Engineer: The target is dihydrofolate reductase from Gemmataceae, and the binder is a 74-residue minibinder.
Target sequence: MRLALIAALGRNHVIGTETGLPWHLPRDLKHFRALTLGKPIILGRTTFEQIGRPLPDRPNLVLTRRPDFAPAGVHVVRSAADALELAASFGAEEAVVIGGGEVYREFLPLADRLYLTVVDGEFAGTTRFPVDLLDRLAFAVTNVQRHPADERNAHAVTFWQLDRAAGGAAPSAVLGLA
Starting binder: NREEEREEMRELKEDLVEFMERELRKEVEEMKREGASEEEIEEVEEENRDEIEKIEKEDNLNRIRFLYGLFFPQ

Predicted complex (target, then binder):
């Protein structure tokens, strides 16, 4: 089973605020859905509570140490190892970590693949993708798709795919991150 | 403009609330078929009302847009 992370981040690494995303990008939401649909998704309790319900058509694995957390429609897991074991038990070829910041940091050393959307801009926010950790790991770009801003998407985005590699340039430099 | 954004937010909230109520009805019917107690059903209904209240009180348009995009395929 392949472990992937999916995230959208500004050039200053911001992935969100306490009140949600600092952007509205339907193109990125469509990309997110296409890459996660039918796959086990792994998320933290805070991200689950920000969404408010299980995402449909995907097993939702919520990673938390809170003993009293047991909402309907999700699988509660207590460790990264338990999350991966449960995801594999569904017969899945890929499991996808969807956030938030602490969960990205926990799973990034274990990831085989990254689906990173770089949003062209710098944004105010309280939560950042762990680019410091990413740059200490060996990933190489294996796919890139560039999209300009348009009437429905106020910011240009680039969809990057990175795969675990033996070495290479720091991912932040290749992706044009601060 | 701000008036257009407020109207968009109202429209998106109405769609989200209708969606959440429709999904609750499906869930409750499934629970009844599986023999769920009245107390179990009432708990799910209360959770749904609490989530609807959070949506109705939300004042961040981008957050409402994000939730809408998650549940309404484009």
């Amino acid at each position: 089973m392949r472990l992937a992370l999916i995230a959208a981040l500004g050039r200053n690494h911001v992935i969100g605020t306490e009140t949600g995303l600092p952007w509205h990008l339907p193109r990125d939401l469509k990309h997110f859905r296409a890459l996660t649909l039918g796959k086990p998704i792994i998320l933290g309790r805070t991200t689950f509570e920000q969404i408010g319900r299980p995402l449909p058509d995907r097993p939702n694995l919520v990673l938390t140490r809170r003993p009293d957390f047991a909402p309907a429609g999700v699988h509660v897991v207590r460790s990264a190892a338990d999350a991966l074991e449960l995801a594999a038990s569904f017969g899945a070829e890929e499991a996808v970590v969807i956030g938030g910041g602490e969960v990205y940091r926990e799973f990034l050393p274990l990831a085989d693949r990254l689906y990173l959307t770089v949003v062209d801009g710098e944004f105010a926010g309280t939560t950042r993708f762990p680019v410091d950790l990413l740059d200490r790991l060996a990933f190489a770009v294996t796919n890139v798709q560039r999209h300009p801003a348009d009437e429905r998407n106020a910011h240009a985005v680039t969809f990057w795919q990175l795969d675990r590699a033996a070495g290479g340039a720091a991912p932040s430099a290749v992706l044009g991150l601060a | 403009n701000r008036e257009e954004e407020r109207e968009e937010m109202r429209e998106l909230k109405e769609d989200l609330v209708e969606f959440m109520e429709r999904e609750l009805r499906k869930e409750v019917e499934e629970m009844k078929r599986e023999g769920a107690s009245e107390e179990e059903i009432e708990e799910v209904e209360e959770e749904n009302r609490d989530e609807i209240e959070k949506i109705e009180k939300e004042d961040n348009l981008n957050r409402i847009r994000f939730l809408y995009g998650l549940f309404f395929p484009q």
Structures and binding changes alike are computed predictions, and no measurement has confirmed them. The first variant carries one substitution in the binder, R65A. How does it fare?

Analyst: The modelled interface deteriorates, so the starting sequence remains the working design. Arg65 sits on the binder's third helix and packs against the target's His24. With alanine there, the model no longer places the binder confidently. A likely reason is size: alanine is too short to replace the surface that arginine offers the histidine.

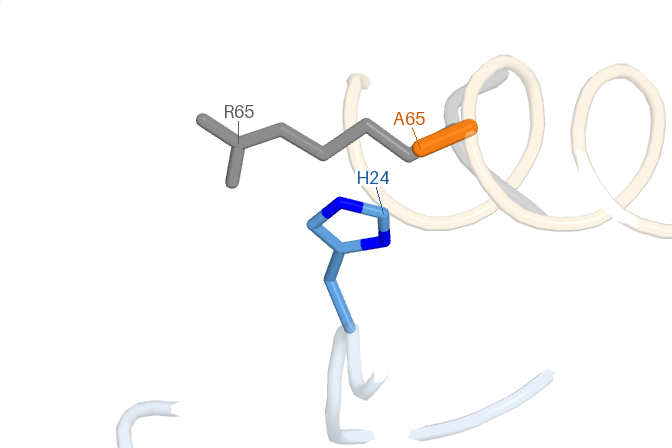
Close-up of R65A, with the old side chain in gray, the new one in orange and the target's His24 in blue. These views use one predicted model apiece and draw its polar contacts as dashes; the text counts only contacts that most of the models share.

Engineer: Next is E27L/R65S, again on the starting sequence. What is predicted?

Analyst: A loss, and the working design stays as it is. Glu27, on the binder's first helix, only grazes the target's Ala72, while Arg65 has the His24 packing. Neither new side chain gets a trustworthy placement. Serine is small, like alanine, which may explain part of the loss, but the pair doesn't show how much leucine at 27 contributes.

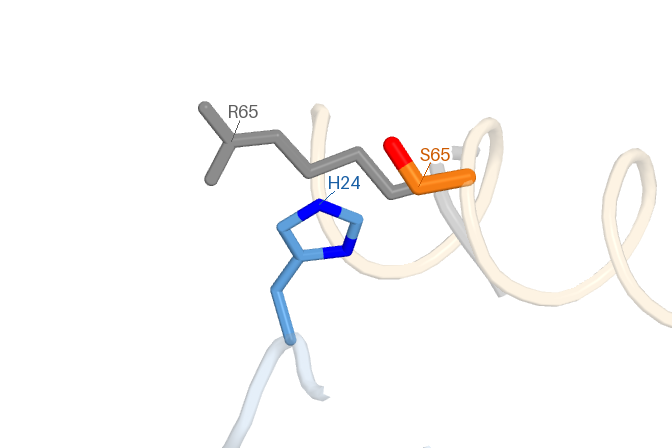
Close-up of R65S beside the target's His24.

Engineer: And R65T/F71E?

Analyst: This variant is predicted to destabilize the complex strongly, and it is not kept. Phe71, near the end of the third helix, packs on the target's Ile51, Arg53, Leu55 and Pro56. No reliable pose survives the two substitutions. Glutamate probably suits this mostly nonpolar patch poorly because it is charged, though threonine at 65 also gives up arginine's length, so the blame can't be divided.

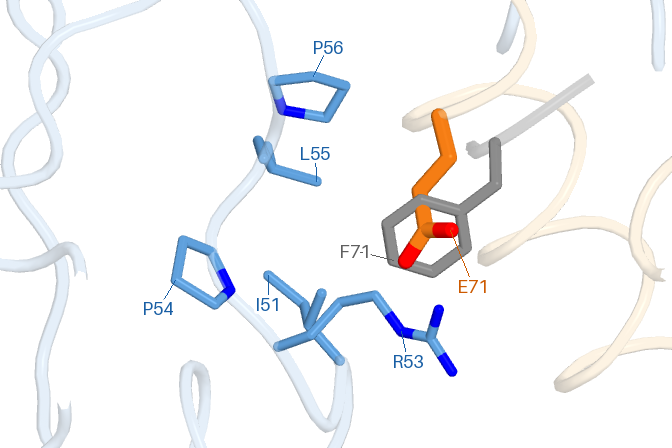
Close-up of F71E, with the target's Ile51, Arg53, Pro54, Leu55 and Pro56.

Engineer: What does E51N/L70M do?

Analyst: The modelled interaction is essentially unchanged, and the working design stands. On the second helix, Glu51 packs on the target's Gly52; Asn51 keeps that contact and adds a side-chain hydrogen bond to the glycine's backbone. On the third helix, Leu70 packs on the target's Phe32, Ile51 and Leu55, and Met70 keeps all but Ile51. The gain at one position may offset the loss at the other.

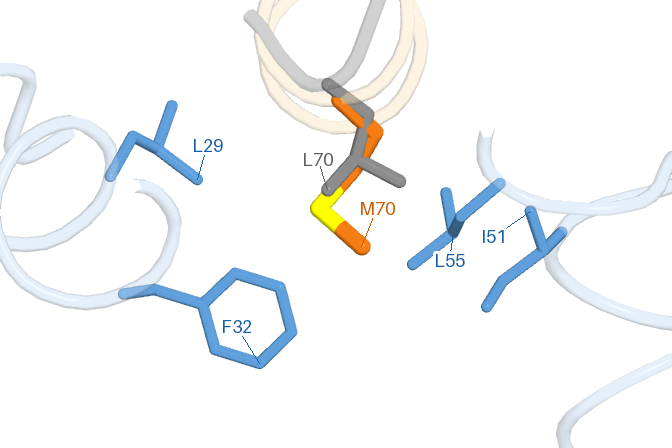
Close-up of L70M, with the target's Leu29, Phe32, Ile51 and Leu55.

Engineer: The same methionine appears in L70M/Q74E. What happens there?

Analyst: The predicted effect is negative, and the variant is dropped. Gln74, in the binder's C-terminal tail, barely reaches the target's Arg152 to begin with, and Leu70 has its three hydrophobic neighbours. This time neither replacement is confidently placed. Glutamate might have been expected to suit an arginine, so the contacts don't explain the loss, and methionine can't be blamed on its own.

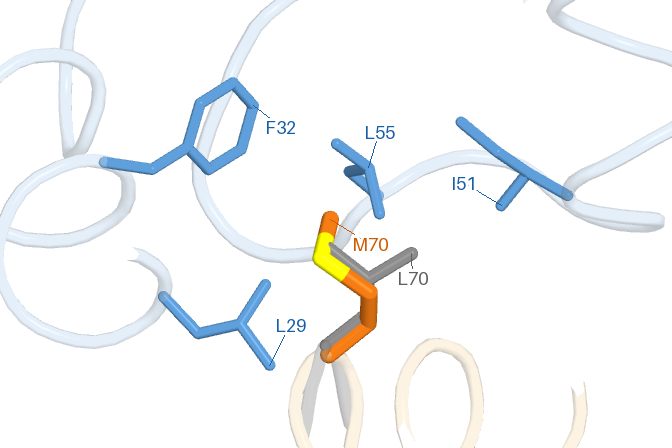
Close-up of L70M in the second pairing, with the target's Leu29, Phe32, Ile51 and Leu55.

Engineer: Now E23P/N62Q, one substitution on the first helix and one on the third.

Analyst: The modelled interface deteriorates sharply, and nothing is carried forward. Glu23 makes only a faint contact with the target's Arg53, whereas Asn62 packs on the target's Trp23. Both contacts lose their confident placement. Proline tends to disrupt a helix, which may matter more here than the slightly longer glutamine, but the pair doesn't isolate either.

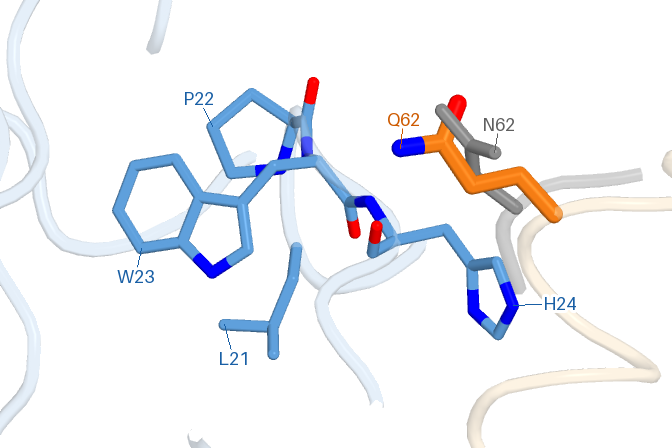
Close-up of N62Q, with the target's Leu21, Pro22, Trp23 and His24.

Engineer: What about G69D/L70H, two neighbours on the third helix?

Analyst: A large predicted loss; the working design is unchanged. Gly69 lightly touches the target's Leu29, and Leu70 fills the space by Phe32, Ile51 and Leu55. Neither new residue has a dependable pose. Both bring polarity to a greasy area, which is a plausible reason, though a shared one.

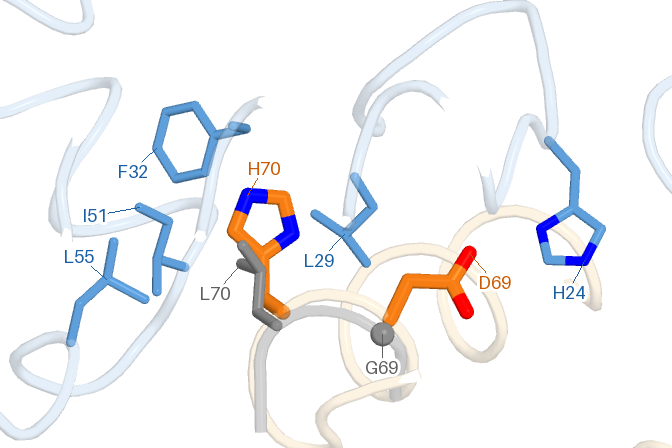
Close-up of G69D and L70H, with the target's His24, Leu29, Phe32, Ile51 and Leu55.

Engineer: And N62E/L70Q?

Analyst: The modelled interaction becomes far weaker, so this variant is set aside too. Asn62 gives up its packing on the target's Trp23 and Leu70 its packing on Phe32, Ile51 and Leu55, with no confident contacts in return. Glutamine is polar where leucine was not, and glutamate adds charge beside an aromatic ring; either could contribute.

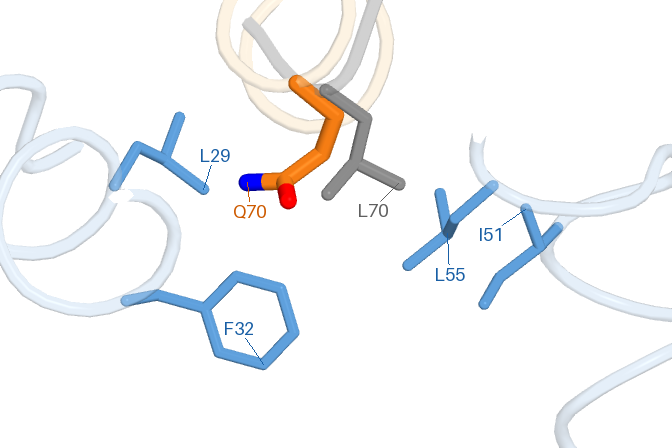
Close-up of L70Q, the variant laid onto the earlier design's pose, with the target's Leu29, Phe32, Ile51 and Leu55.

Engineer: Next comes a triple, E51W/K57R/F66W.

Analyst: The modelled interface improves, and all three substitutions enter the working design. Trp51 packs on the target's Gly52 and Arg53, and its side chain hydrogen-bonds to the backbone of Ile51. On the third helix, Phe66 packed on the target's Leu21 and Leu29; Trp66 keeps Leu21 and adds Gln50 and Ile51. Residue 57 touches nothing steadily before or after, while the binder's Glu27 gains a salt bridge with the target's Arg53. The larger aromatic surfaces probably help, but the three arrive together and share the credit.

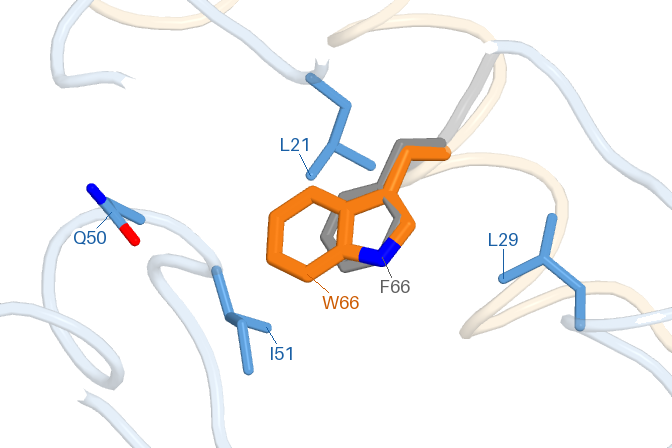
Close-up of F66W, with the target's Leu21, Leu29, Gln50 and Ile51.

Engineer: On that new working design, how does N62M/R63Y do?

Analyst: There is no clear predicted change, so it is not adopted. Asn62 now only brushes the target's loop from Leu21 to His24, and Met62 packs on Trp23 and His24. Arg63 packs on the target's Gln50 and hydrogen-bonds to its backbone; Tyr63 keeps both contacts and adds packing on Thr19. The contacts look richer, yet they don't explain why the prediction stays level.

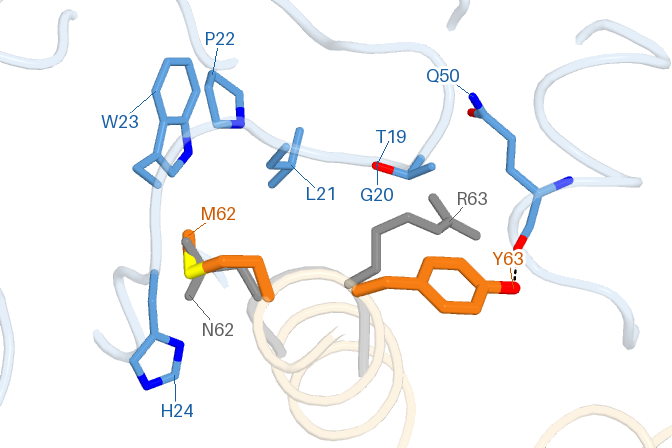
Close-up of N62M and R63Y, with the target's Thr19, Gly20, Leu21, Pro22, Trp23, His24 and Gln50.

Engineer: What of R65T/W66V?

Analyst: It is predicted to destabilize the complex by a wide margin, and the working design holds. Arg65 loses its packing on the target's His24, and Trp66 its packing on Leu21, Gln50 and Ile51, with neither replacement placed confidently. Both new side chains are much smaller, so lost contact surface is the likely reason, without a way to apportion it.

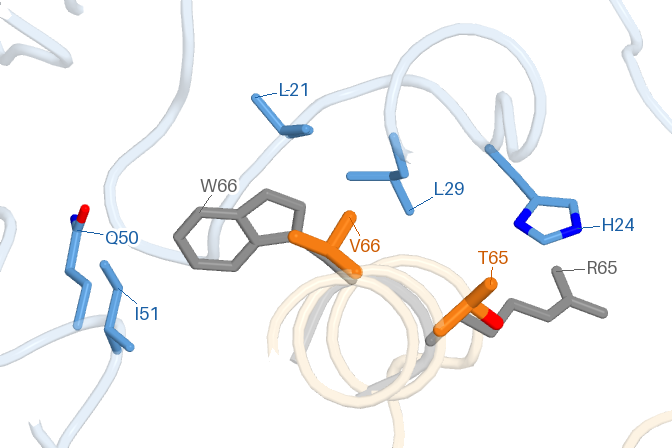
Close-up of R65T and W66V, with the target's Leu21, His24, Leu29, Gln50 and Ile51.

Engineer: Then E43K/G69W, on the second and third helices.

Analyst: A predicted gain, and both substitutions are kept. Glu43 has no steady contact, whereas the Lys43 side chain hydrogen-bonds to the backbone of the target's Ala70. Gly69 merely touches Leu29, whereas Trp69 packs on the target's Pro26, Leu29 and Lys30. Elsewhere, Asn62 gains a hydrogen bond to the backbone of Leu21, and Pro73 loses its packing on Arg33. Glycine has no side chain to offer, so tryptophan's added surface may well help, but the pair shares the result.

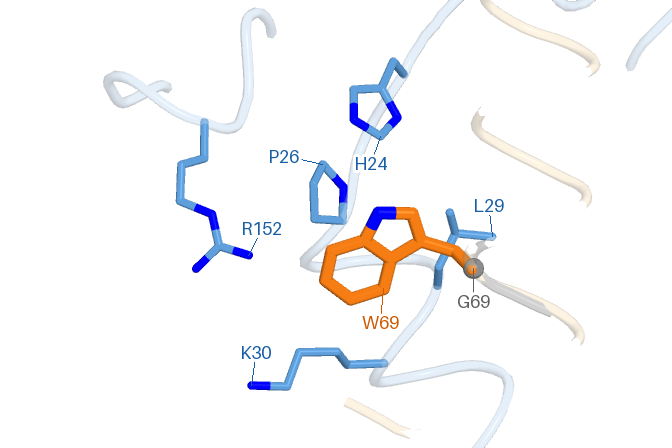
Close-up of G69W, with the target's His24, Pro26, Leu29, Lys30 and Arg152.

Engineer: Now a single substitution, L70Y.

Analyst: The modelled interface deteriorates badly, and Leu70 stays. Tyr70 still packs on the target's Phe32 and Leu55 but loses Ile51, and Asn62 loses its hydrogen bond to the backbone of Leu21. Tyrosine is bulkier than leucine and carries a hydroxyl, so it probably fits this hydrophobic site less well.

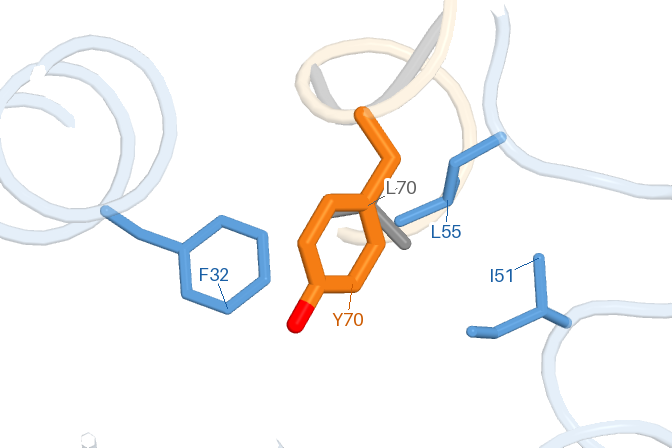
Close-up of L70Y, with the target's Phe32, Ile51 and Leu55.

Engineer: And F72L, near the C-terminus?

Analyst: The predicted effect is positive, and leucine joins the working design. Phe72 makes no steady contact with the target, and Leu72 barely grazes Arg33. So slight a touch doesn't account for the gain, and the contacts offer no better explanation.

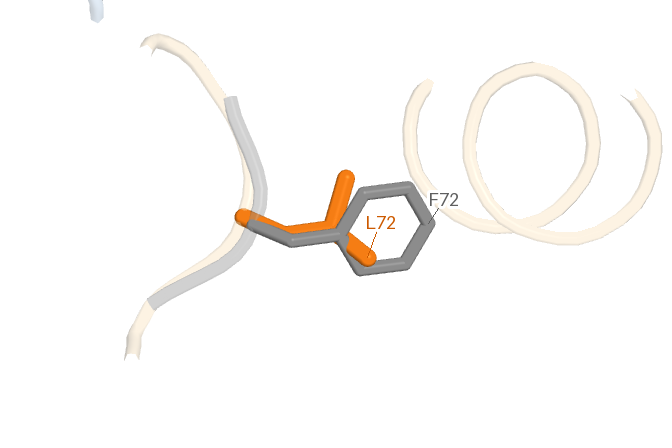
Close-up of F72L, where no target residue is close enough to be drawn.

Engineer: What does N62Q/F71Y give on this version?

Analyst: The modelled interaction holds level, so the variant is not taken up. Gln62 brushes the same target loop as Asn62. Tyr71 keeps packing on Arg53, Leu55 and Pro56, loses its packing on Ile51, and gains side-chain hydrogen bonds to the backbones of Ile51 and Arg53. Trp66 also picks up Gly20. The new polar contacts may merely compensate for the lost packing.

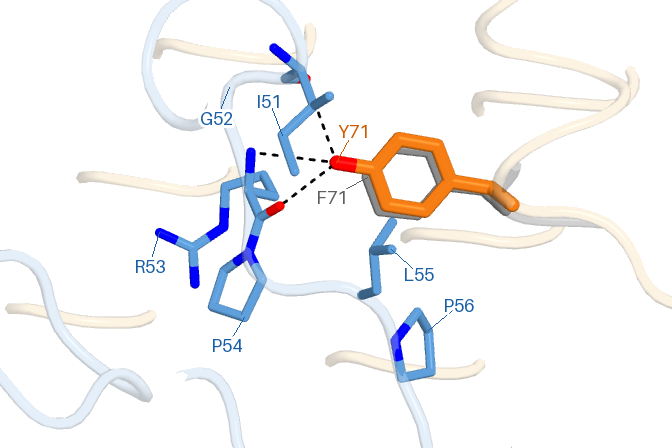
Close-up of F71Y, with the target's Ile51, Gly52, Arg53, Pro54, Leu55 and Pro56.

Engineer: N62M/R63Y comes up again, now with Lys43, Trp69 and Leu72 in place. What is the prediction?

Analyst: Here the pair is predicted to stabilize the complex, and both substitutions are carried forward. Met62 packs on the target's Trp23 and His24; Tyr63 packs on Thr19 and keeps the side-chain hydrogen bond to the backbone of Gln50. In addition, the binder's Phe19 now packs on Pro56 and Trp66 on Gly20. Those extra contacts may be why the pair helps in this background and not in the earlier one, though that is only an inference.

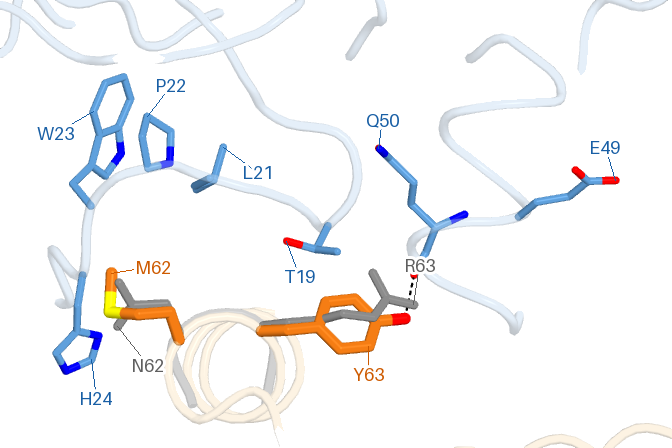
Close-up of N62M and R63Y in the later background, with the target's Thr19, Leu21, Pro22, Trp23, His24, Glu49 and Gln50.

Engineer: And M20A, on the first helix?

Analyst: The prediction is practically flat, and Met20 is retained. Methionine packs on the target's Arg53, which the smaller alanine hardly touches. Val44 stops packing on Ala72 and Glu47 loses its salt bridge with Arg53, but Asn48 gains a hydrogen bond to Arg53 and Lys54 one to the backbone of the target's Glu49. Gains and losses seem to balance.

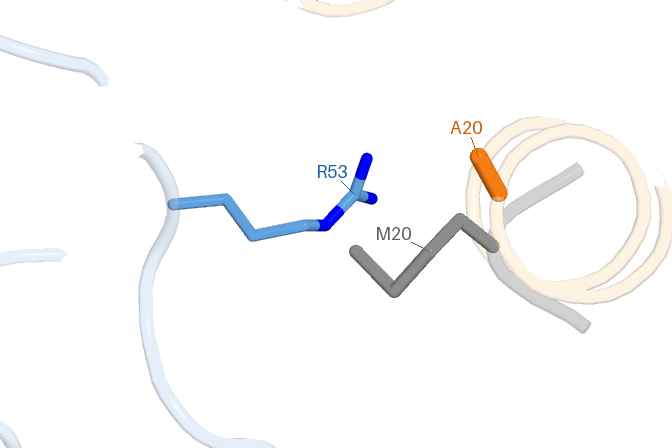
Close-up of M20A, with the target's Arg53.

Engineer: How about P73Y, in the C-terminal tail?

Analyst: It brings a predicted loss, so proline stays. Both Pro73 and Tyr73 barely meet the target's Arg33, so the contacts don't explain the drop.

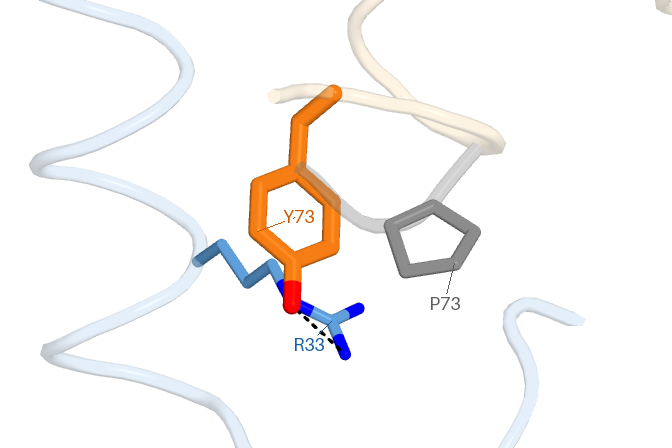
Close-up of P73Y, the old binder laid onto the new pose, with the target's Arg33.

Engineer: Which design comes out on top, and how does it compare with the start?

Analyst: The best is the working design as it stands after the second N62M/R63Y variant. It carries E43K, E51W, K57R, N62M, R63Y, F66W, G69W and F72L, its interface is modelled with confidence, and its predicted gain over the start is large.
Final binder: NREEEREEMRELKEDLVEFMERELRKEVEEMKREGASEEEIEKVEEENRDWIEKIEREDNLMYIRWLYWLFLPQ

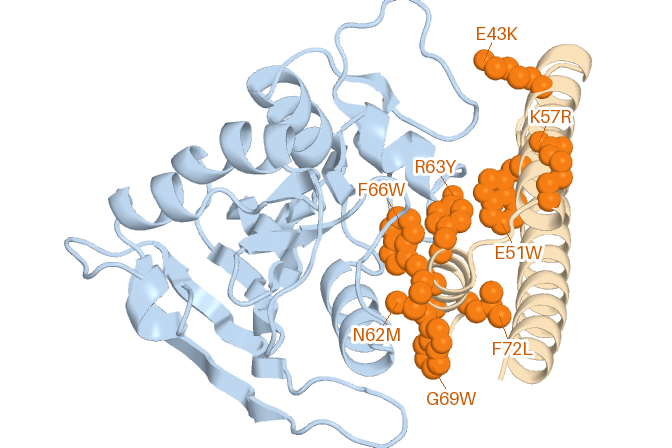
The whole final complex, with the target pale blue, the binder pale orange and the side chains that differ from the start shown as orange spheres.

Engineer: So what does this target want from a binder?

Analyst: The predictions favor a third helix that presents a broad, mostly hydrophobic face. Position 70 is the clearest case: leucine suits the pocket of Phe32, Ile51 and Leu55, tyrosine alone is strongly unfavorable, and histidine and glutamine appear only in variants that lose heavily. Methionine holds level in one pair and loses in another, so it remains doubtful. Position 71 favors an aromatic residue by Leu55 and Pro56: tyrosine is tolerated alongside N62Q, while glutamate features in a large loss.

Position 65 favors a long arginine against His24. Alanine alone is worse, and serine and threonine occur only in losing pairs. Tryptophan at 51, 66 and 69 accompanies gains by covering more of the target, though always with other substitutions. Met62 and Tyr63 help only in the later background, and Lys43 offers a hydrogen bond to Ala70 whose own value isn't isolated.

What to avoid is polar or charged groups at 70, small side chains at 65 and, more tentatively, acidic ones at 62, 69 and 71 and proline within the first helix. In the tail, the predictions favor Leu72 and Pro73 for reasons the contacts don't reveal.